# Designing a minibinder for a Bacteroidales antioxidant-domain protein

The target is an alkyl hydroperoxide reductase subunit C/thiol specific antioxidant domain-containing protein from Bacteroidales.

Target sequence: MHWNRSFILISIALILSGCYSKEDQNKKVVQEWYGKTVVIPSSLKPKVAGRDTTISASEILDKDYNVLTFVDTTGCTECNMRLYDWRLLIEEVKQYSKEINFIFVIHSSNFDEISAFAVKNKFNYPLFYDYDNSFAKANKNLPAQPEFQSFLLDNEGKVILVGNPVKNKSLWKLYKKQMEIYDKSDS

Starting binder sequence: GVDYSKFTAEEQDFIRFVLEQLIEALEASGDDNATVFILMRVPSGEIDETLNLEEAKEALARVRAVM

All structures and outcomes here are computed predictions rather than measurements, and real binding may differ.

## The first helix and the first strand

Q: The binder's Phe17, in its first helix, rests against target Lys173, Leu174 and Lys177. What does F17H do?

A: Predicted affinity falls sharply, and the variant cannot be placed reliably on the target. Histidine is smaller and more polar than phenylalanine, so it probably makes a poor partner for a surface formed by leucine and the hydrocarbon stems of lysines.

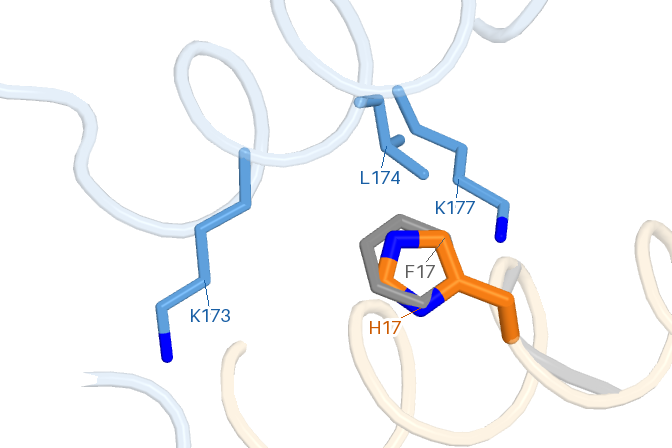
F17H overlaid on the earlier design's pose, with the old side chain in gray, the new one in orange, and target Lys173, Leu174 and Lys177 in blue. Dashes in these pictures mark polar contacts in a single prediction; the text counts only contacts that most of the models share.

Q: In the binder's first strand, Leu39 pairs its backbone with target Ser11 and touches target Gln31. How does L39H fare?

A: The predicted effect is strongly negative. No dependable binding arrangement emerges, perhaps because a rigid, polar ring fits badly where leucine meets the target helix.

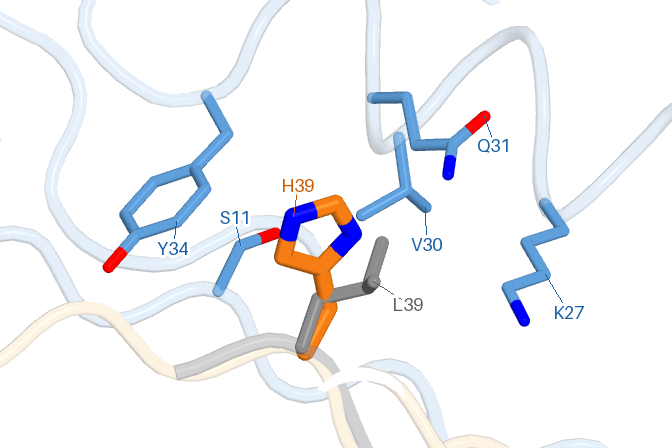
L39H overlaid on the earlier pose, with target Ser11, Val30, Gln31 and Tyr34.

Q: Binder Arg41 pairs its backbone with target Leu9 and lies against target Tyr34. What follows from R41K?

A: Predicted affinity is about the same, so the starting design stays. Lysine only grazes target Phe7, Ile8 and Leu9, while binder Thr50 gains a hydrogen bond to target Glu23, which may offset the looser local contact.

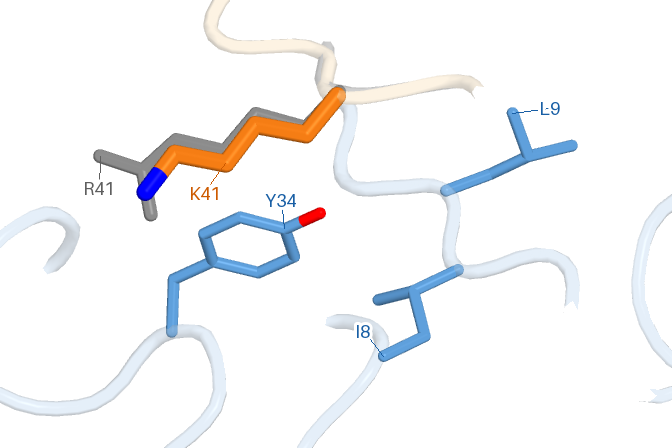
R41K beside target Ile8, Leu9 and Tyr34.

Q: Leu22, in the binder's first helix, contacts target Leu14. What happens with L22A?

A: Predicted affinity rises, and this becomes the best design so far. Alanine just brushes target Ile12, but binder Phe37 gains contact with target Gln31, and binder Leu39 with target Tyr34. Removing bulk from the helix may let the strand settle closer to the target.

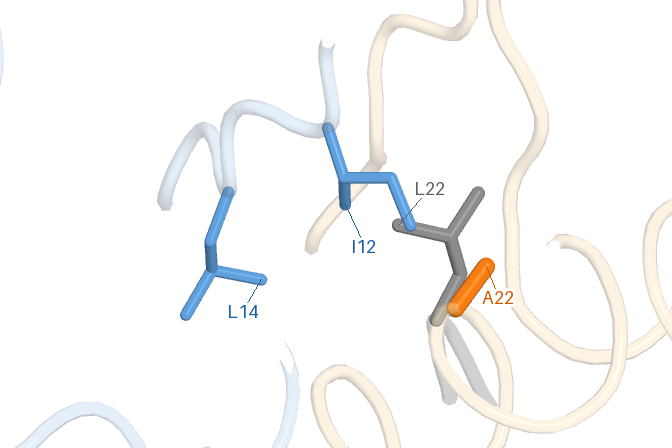
L22A with target Ile12 and Leu14.

Q: With L22A carried forward, binder Ala25 makes only light contact with target Leu14 and Ser170. What is the effect of A25H?

A: Predicted binding hardly changes, and the substitution is not kept. Histidine lies against target Leu14 and Leu16, and binder Thr35 and Phe37 pick up contacts. Losses may cancel these gains, among them the salt bridge from binder Asp13 to target Lys177 and the backbone pairing of Thr35 with target Ile15.

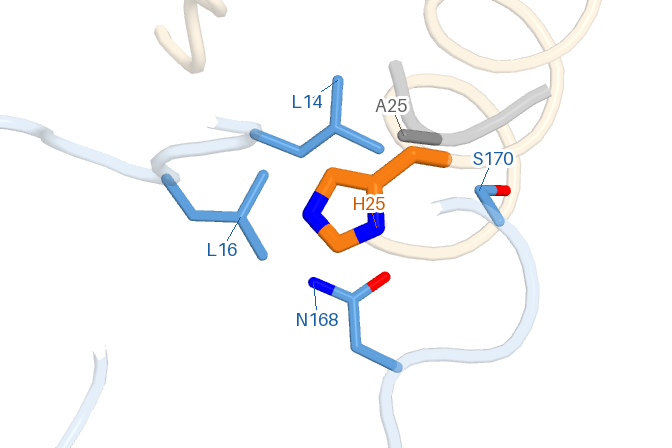
A25H among target Leu14, Leu16, Asn168 and Ser170.

Q: In the best design so far, binder Phe17 touches target Tyr182 as well as Lys173, Leu174 and Lys177. How does F17M compare?

A: It is predicted to weaken binding greatly, leaving the binder's placement uncertain. Methionine is hydrophobic but flexible, which suggests that this site needs the shape of a broad ring as well as nonpolar character.

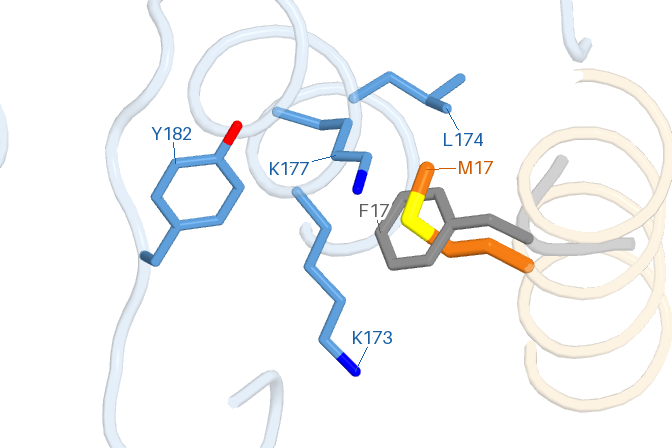
F17M with target Lys173, Leu174, Lys177 and Tyr182.

Q: F17Y adds a hydroxyl to the binder ring that covers those same target residues. What is the result?

A: Predicted affinity falls, though less than with histidine or methionine, and Phe17 stays. Tyrosine still covers target Leu174 and Lys177 but no longer Lys173 or Tyr182, and binder Ala34 loses contact with target Leu16. Accommodating the hydroxyl may shift the ring.

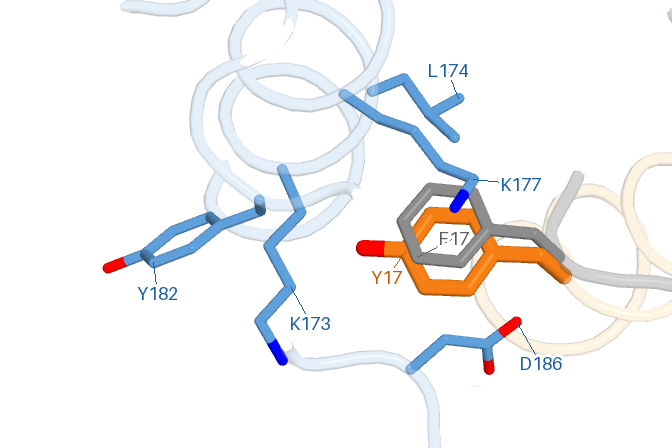
F17Y near target Lys173, Leu174, Lys177, Tyr182 and Asp186.

## The loop and the adjoining strand

Q: Asn33, in the loop before the binder's first strand, touches target Ser17. What does N33H do?

A: The predicted effect is positive, and N33H joins L22A in the best design so far. Histidine also touches Ser17, while binder Val36 loses contact with target Leu14 and binder Phe37 with target Gln31. These contacts do not explain the improvement.

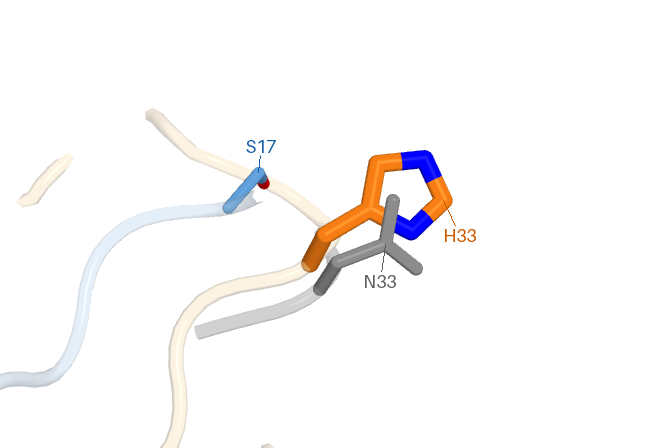
N33H next to target Ser17.

Q: Binder Phe37 pairs its backbone with target Ala13 and sets its ring against target Lys27 and Val30. How does F37Y fare?

A: This substitution is predicted to strengthen binding and is carried forward too. Tyrosine preserves those contacts and also reaches target Gln31, both lying against it and forming a hydrogen bond. The likely benefit is a polar partner for the hydroxyl at no cost to ring packing.

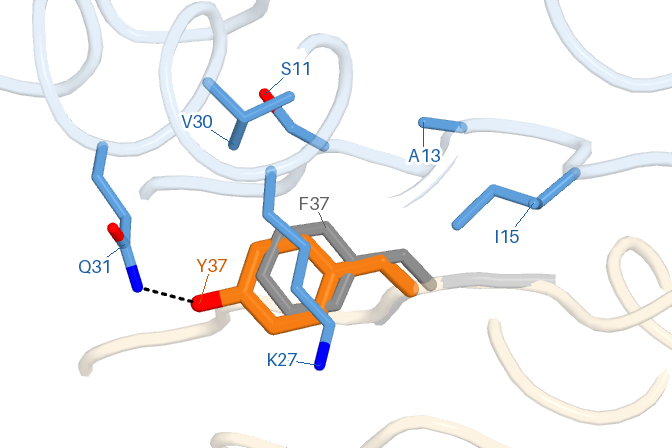
F37Y with target Ala13, Lys27, Val30 and Gln31.

## Along the face of the first helix

Q: Binder Phe14 sits among target Arg5, Ile8, Ile10 and Lys177. What comes of F14V?

A: Predicted affinity falls, so Phe14 is retained. Of those partners valine reaches only Ile8, although binder Ala25 gains a backbone hydrogen bond to target Ser170. Valine seems too short to bridge the target's N-terminal segment and its C-terminal helix.

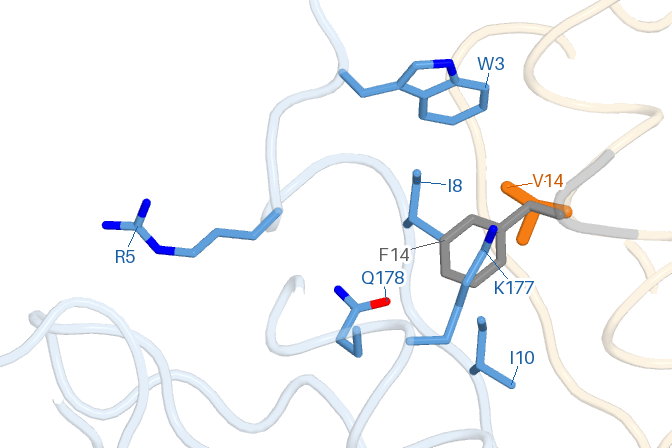
F14V among target Arg5, Ile8, Ile10 and Lys177.

Q: Binder Gln21 makes a backbone hydrogen bond to target Ser170 and lies along target Lys173 and Leu174. What happens with Q21F?

A: The variant is predicted to bind far more weakly. Phenylalanine touches target Ser170 and Leu171 instead, giving up the hydrogen bond and the earlier packing. The bulky ring probably cannot occupy the space that the slimmer glutamine fills.

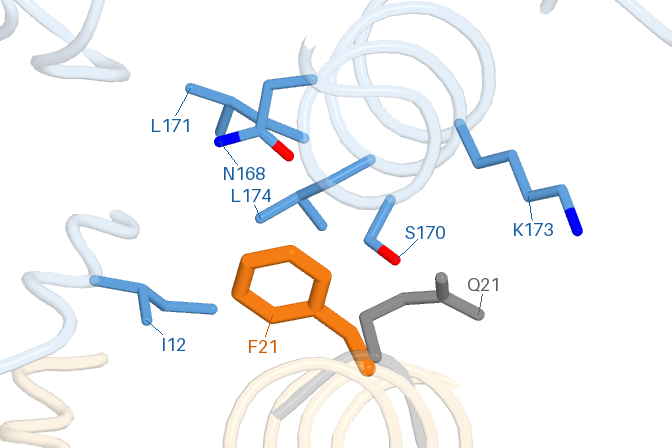
Q21F beside target Ser170, Leu171, Lys173 and Leu174.

Q: Binder Glu24 forms a salt bridge with target Lys173. What is the effect of E24A?

A: The predicted effect is neutral, and Glu24 stays. Alanine scarcely reaches target Ser170, to which binder Ala25 gains a backbone hydrogen bond. Target Lys177 loses both its salt bridge with binder Asp13 and its closeness to the like-charged binder Arg16, and binder Phe14 leaves target Arg5. The changes may balance, or these salt bridges may contribute little.

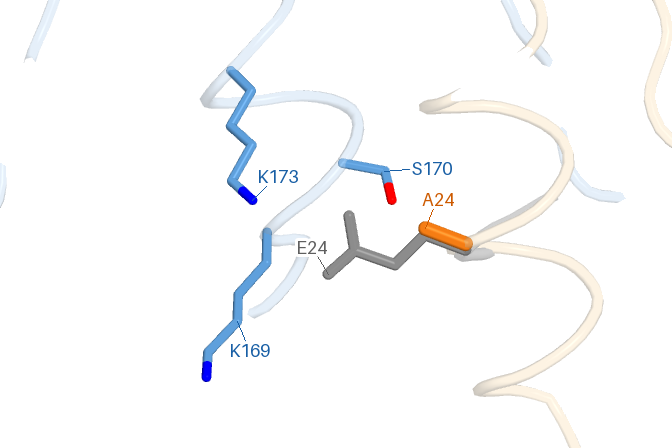
E24A with target Lys169, Ser170 and Lys173.

Q: Binder Glu10 touches target Trp3 and hydrogen-bonds to it. How does E10F compare?

A: Predicted affinity holds roughly steady, and the substitution is set aside. The new ring meets target Ile8, while binder Phe14 loses contact with target Arg5. A hydrophobic contact apparently replaces interactions of similar worth.

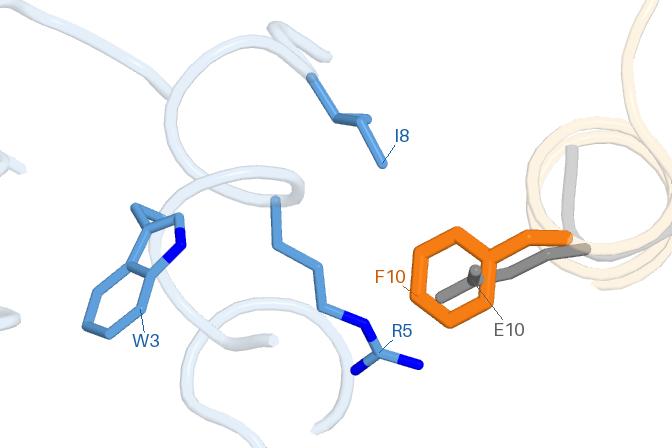
E10F near target Trp3, Arg5 and Ile8.

Q: Binder Phe17 still contacts target Lys173, Leu174, Lys177 and Tyr182. What does F17V do?

A: Predicted affinity falls steeply, with no trustworthy model of the complex. A short, branched side chain probably cannot cover the patch that the phenyl ring spans, and valine is also less suited to a helix.

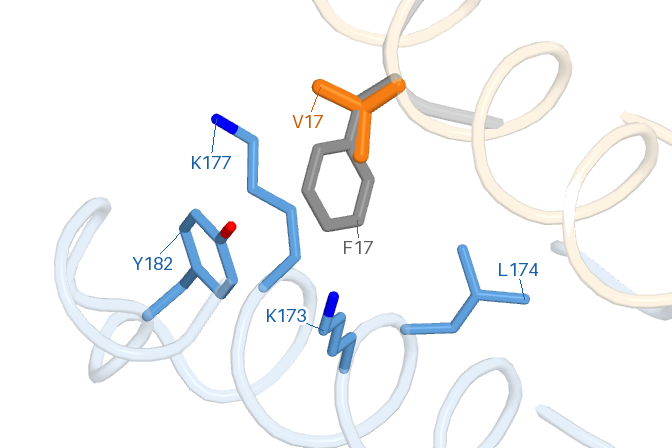
F17V overlaid on the earlier pose, with target Lys173, Leu174, Lys177 and Tyr182.

## The paired strand and the loop beyond it

Q: Binder Tyr37 pairs with target Ala13, lies against target Lys27, Val30 and Gln31, and hydrogen-bonds to Gln31. What follows from Y37Q?

A: The predicted effect is strongly negative, and the binder finds no well-defined position. Glutamine can form hydrogen bonds, but it lacks the aromatic surface that seems to matter against this target helix.

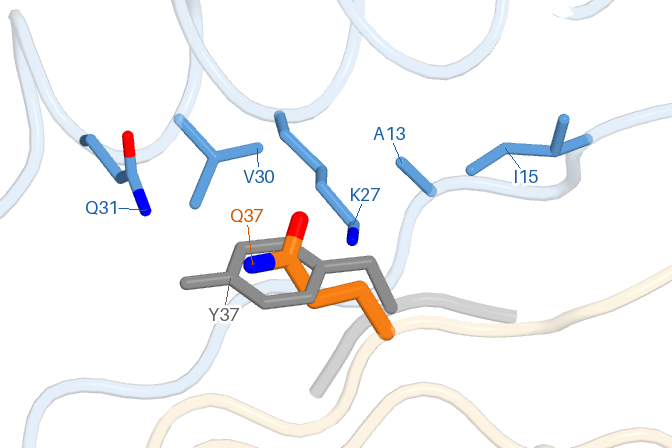
Y37Q overlaid on the earlier pose, with target Ala13, Lys27, Val30 and Gln31.

Q: Just past the binder's first strand, Pro43 rests on target Phe7. How does P43Y fare?

A: It is predicted to weaken binding severely. Without a reliable complex the cause is uncertain, but proline may hold the loop in a useful shape, or tyrosine may be too large for the site.

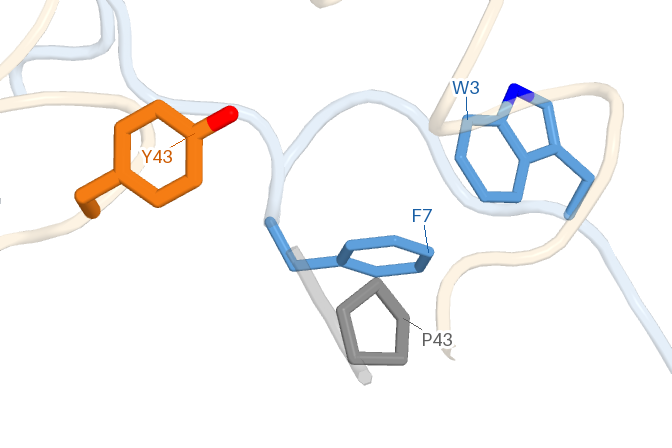
P43Y overlaid on the earlier pose, with target Trp3 and Phe7.

Q: Binder Leu39 now pairs with target Ser11, touches target Val30, Gln31 and Tyr34, and makes a backbone hydrogen bond to Tyr34. What happens with L39P?

A: Predicted affinity falls a long way, and no convincing docked arrangement remains. Proline has no backbone amide hydrogen to donate and fits strands poorly, so it likely disrupts the pairing as well as removing leucine's packing.

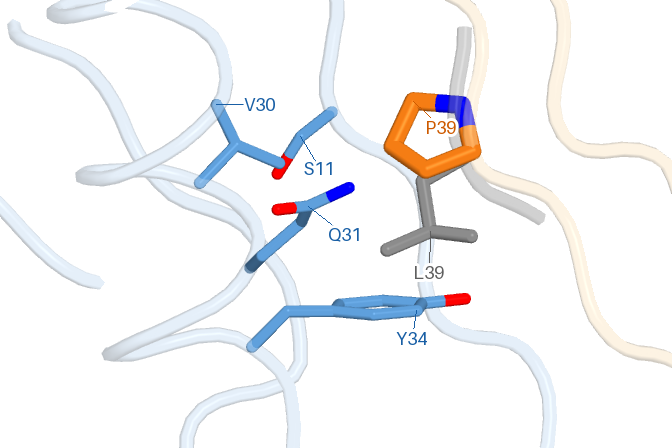
L39P overlaid on the earlier pose, with target Ser11, Val30, Gln31 and Tyr34.

Q: The side chain of binder Tyr37 spans target Lys27, Val30 and Gln31. What is the result of Y37L?

A: The predicted effect is large and negative. Leucine still touches Lys27 and Val30 but loses the Gln31 interactions and the backbone pairing with target Ala13. Elsewhere, binder Asp48 gains a salt bridge to Lys27, binder Arg16 moves away from target Lys177, and binder Phe14 leaves target Arg5. Hydrophobicity alone appears insufficient, and a ring may help seat the strand.

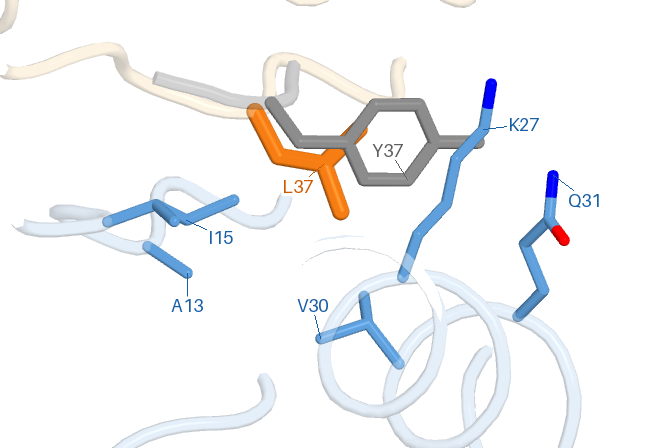
Y37L with target Ala13, Ile15, Lys27, Val30 and Gln31.

## The whole interface

The best design overall carries L22A, N33H and F37Y. It is predicted to bind far more strongly than the starting design, and its interface is modelled with confidence.

Final binder sequence: GVDYSKFTAEEQDFIRFVLEQAIEALEASGDDHATVYILMRVPSGEIDETLNLEEAKEALARVRAVM

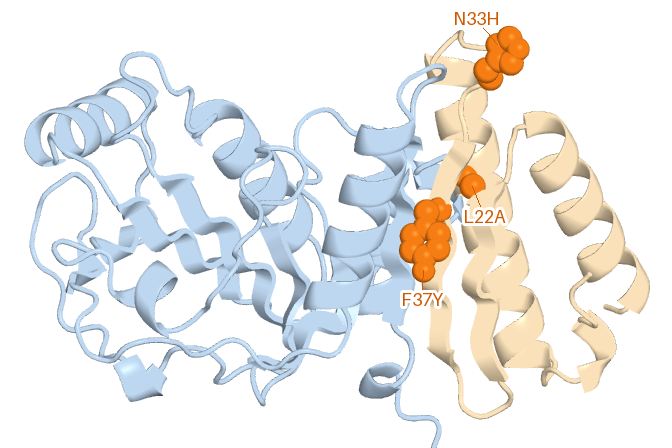
The final complex, with the target in pale blue, the binder in pale orange, and the side chains changed by L22A, N33H and F37Y as orange spheres.

The predictions favor a binder strand, from Thr35 to Arg41, whose backbone pairs with the target's Leu9 to Ile15. On that strand they favor an aromatic ring at position 37, preferably tyrosine for its hydrogen bond to target Gln31, and leucine at 39 against target Val30, Gln31 and Tyr34. In the flanking binder loops, histidine is preferred to asparagine at 33, and proline to tyrosine at 43.

On the binder's helix, the predictions favor Phe17 against the patch around target Leu174, Phe14 reaching from target Ile8 and Ile10 to Lys177, a slim glutamine at 21 and a small alanine at 22. Binder positions 10, 24, 25 and 41 each tolerate the one substitution tried there, without predicted gain.

The changes they disfavor in the binder are replacing the phenyl ring at 17, shortening the side chain at 14, removing the ring at 37, placing histidine or proline at 39, and introducing a bulky aromatic at 21 or 43.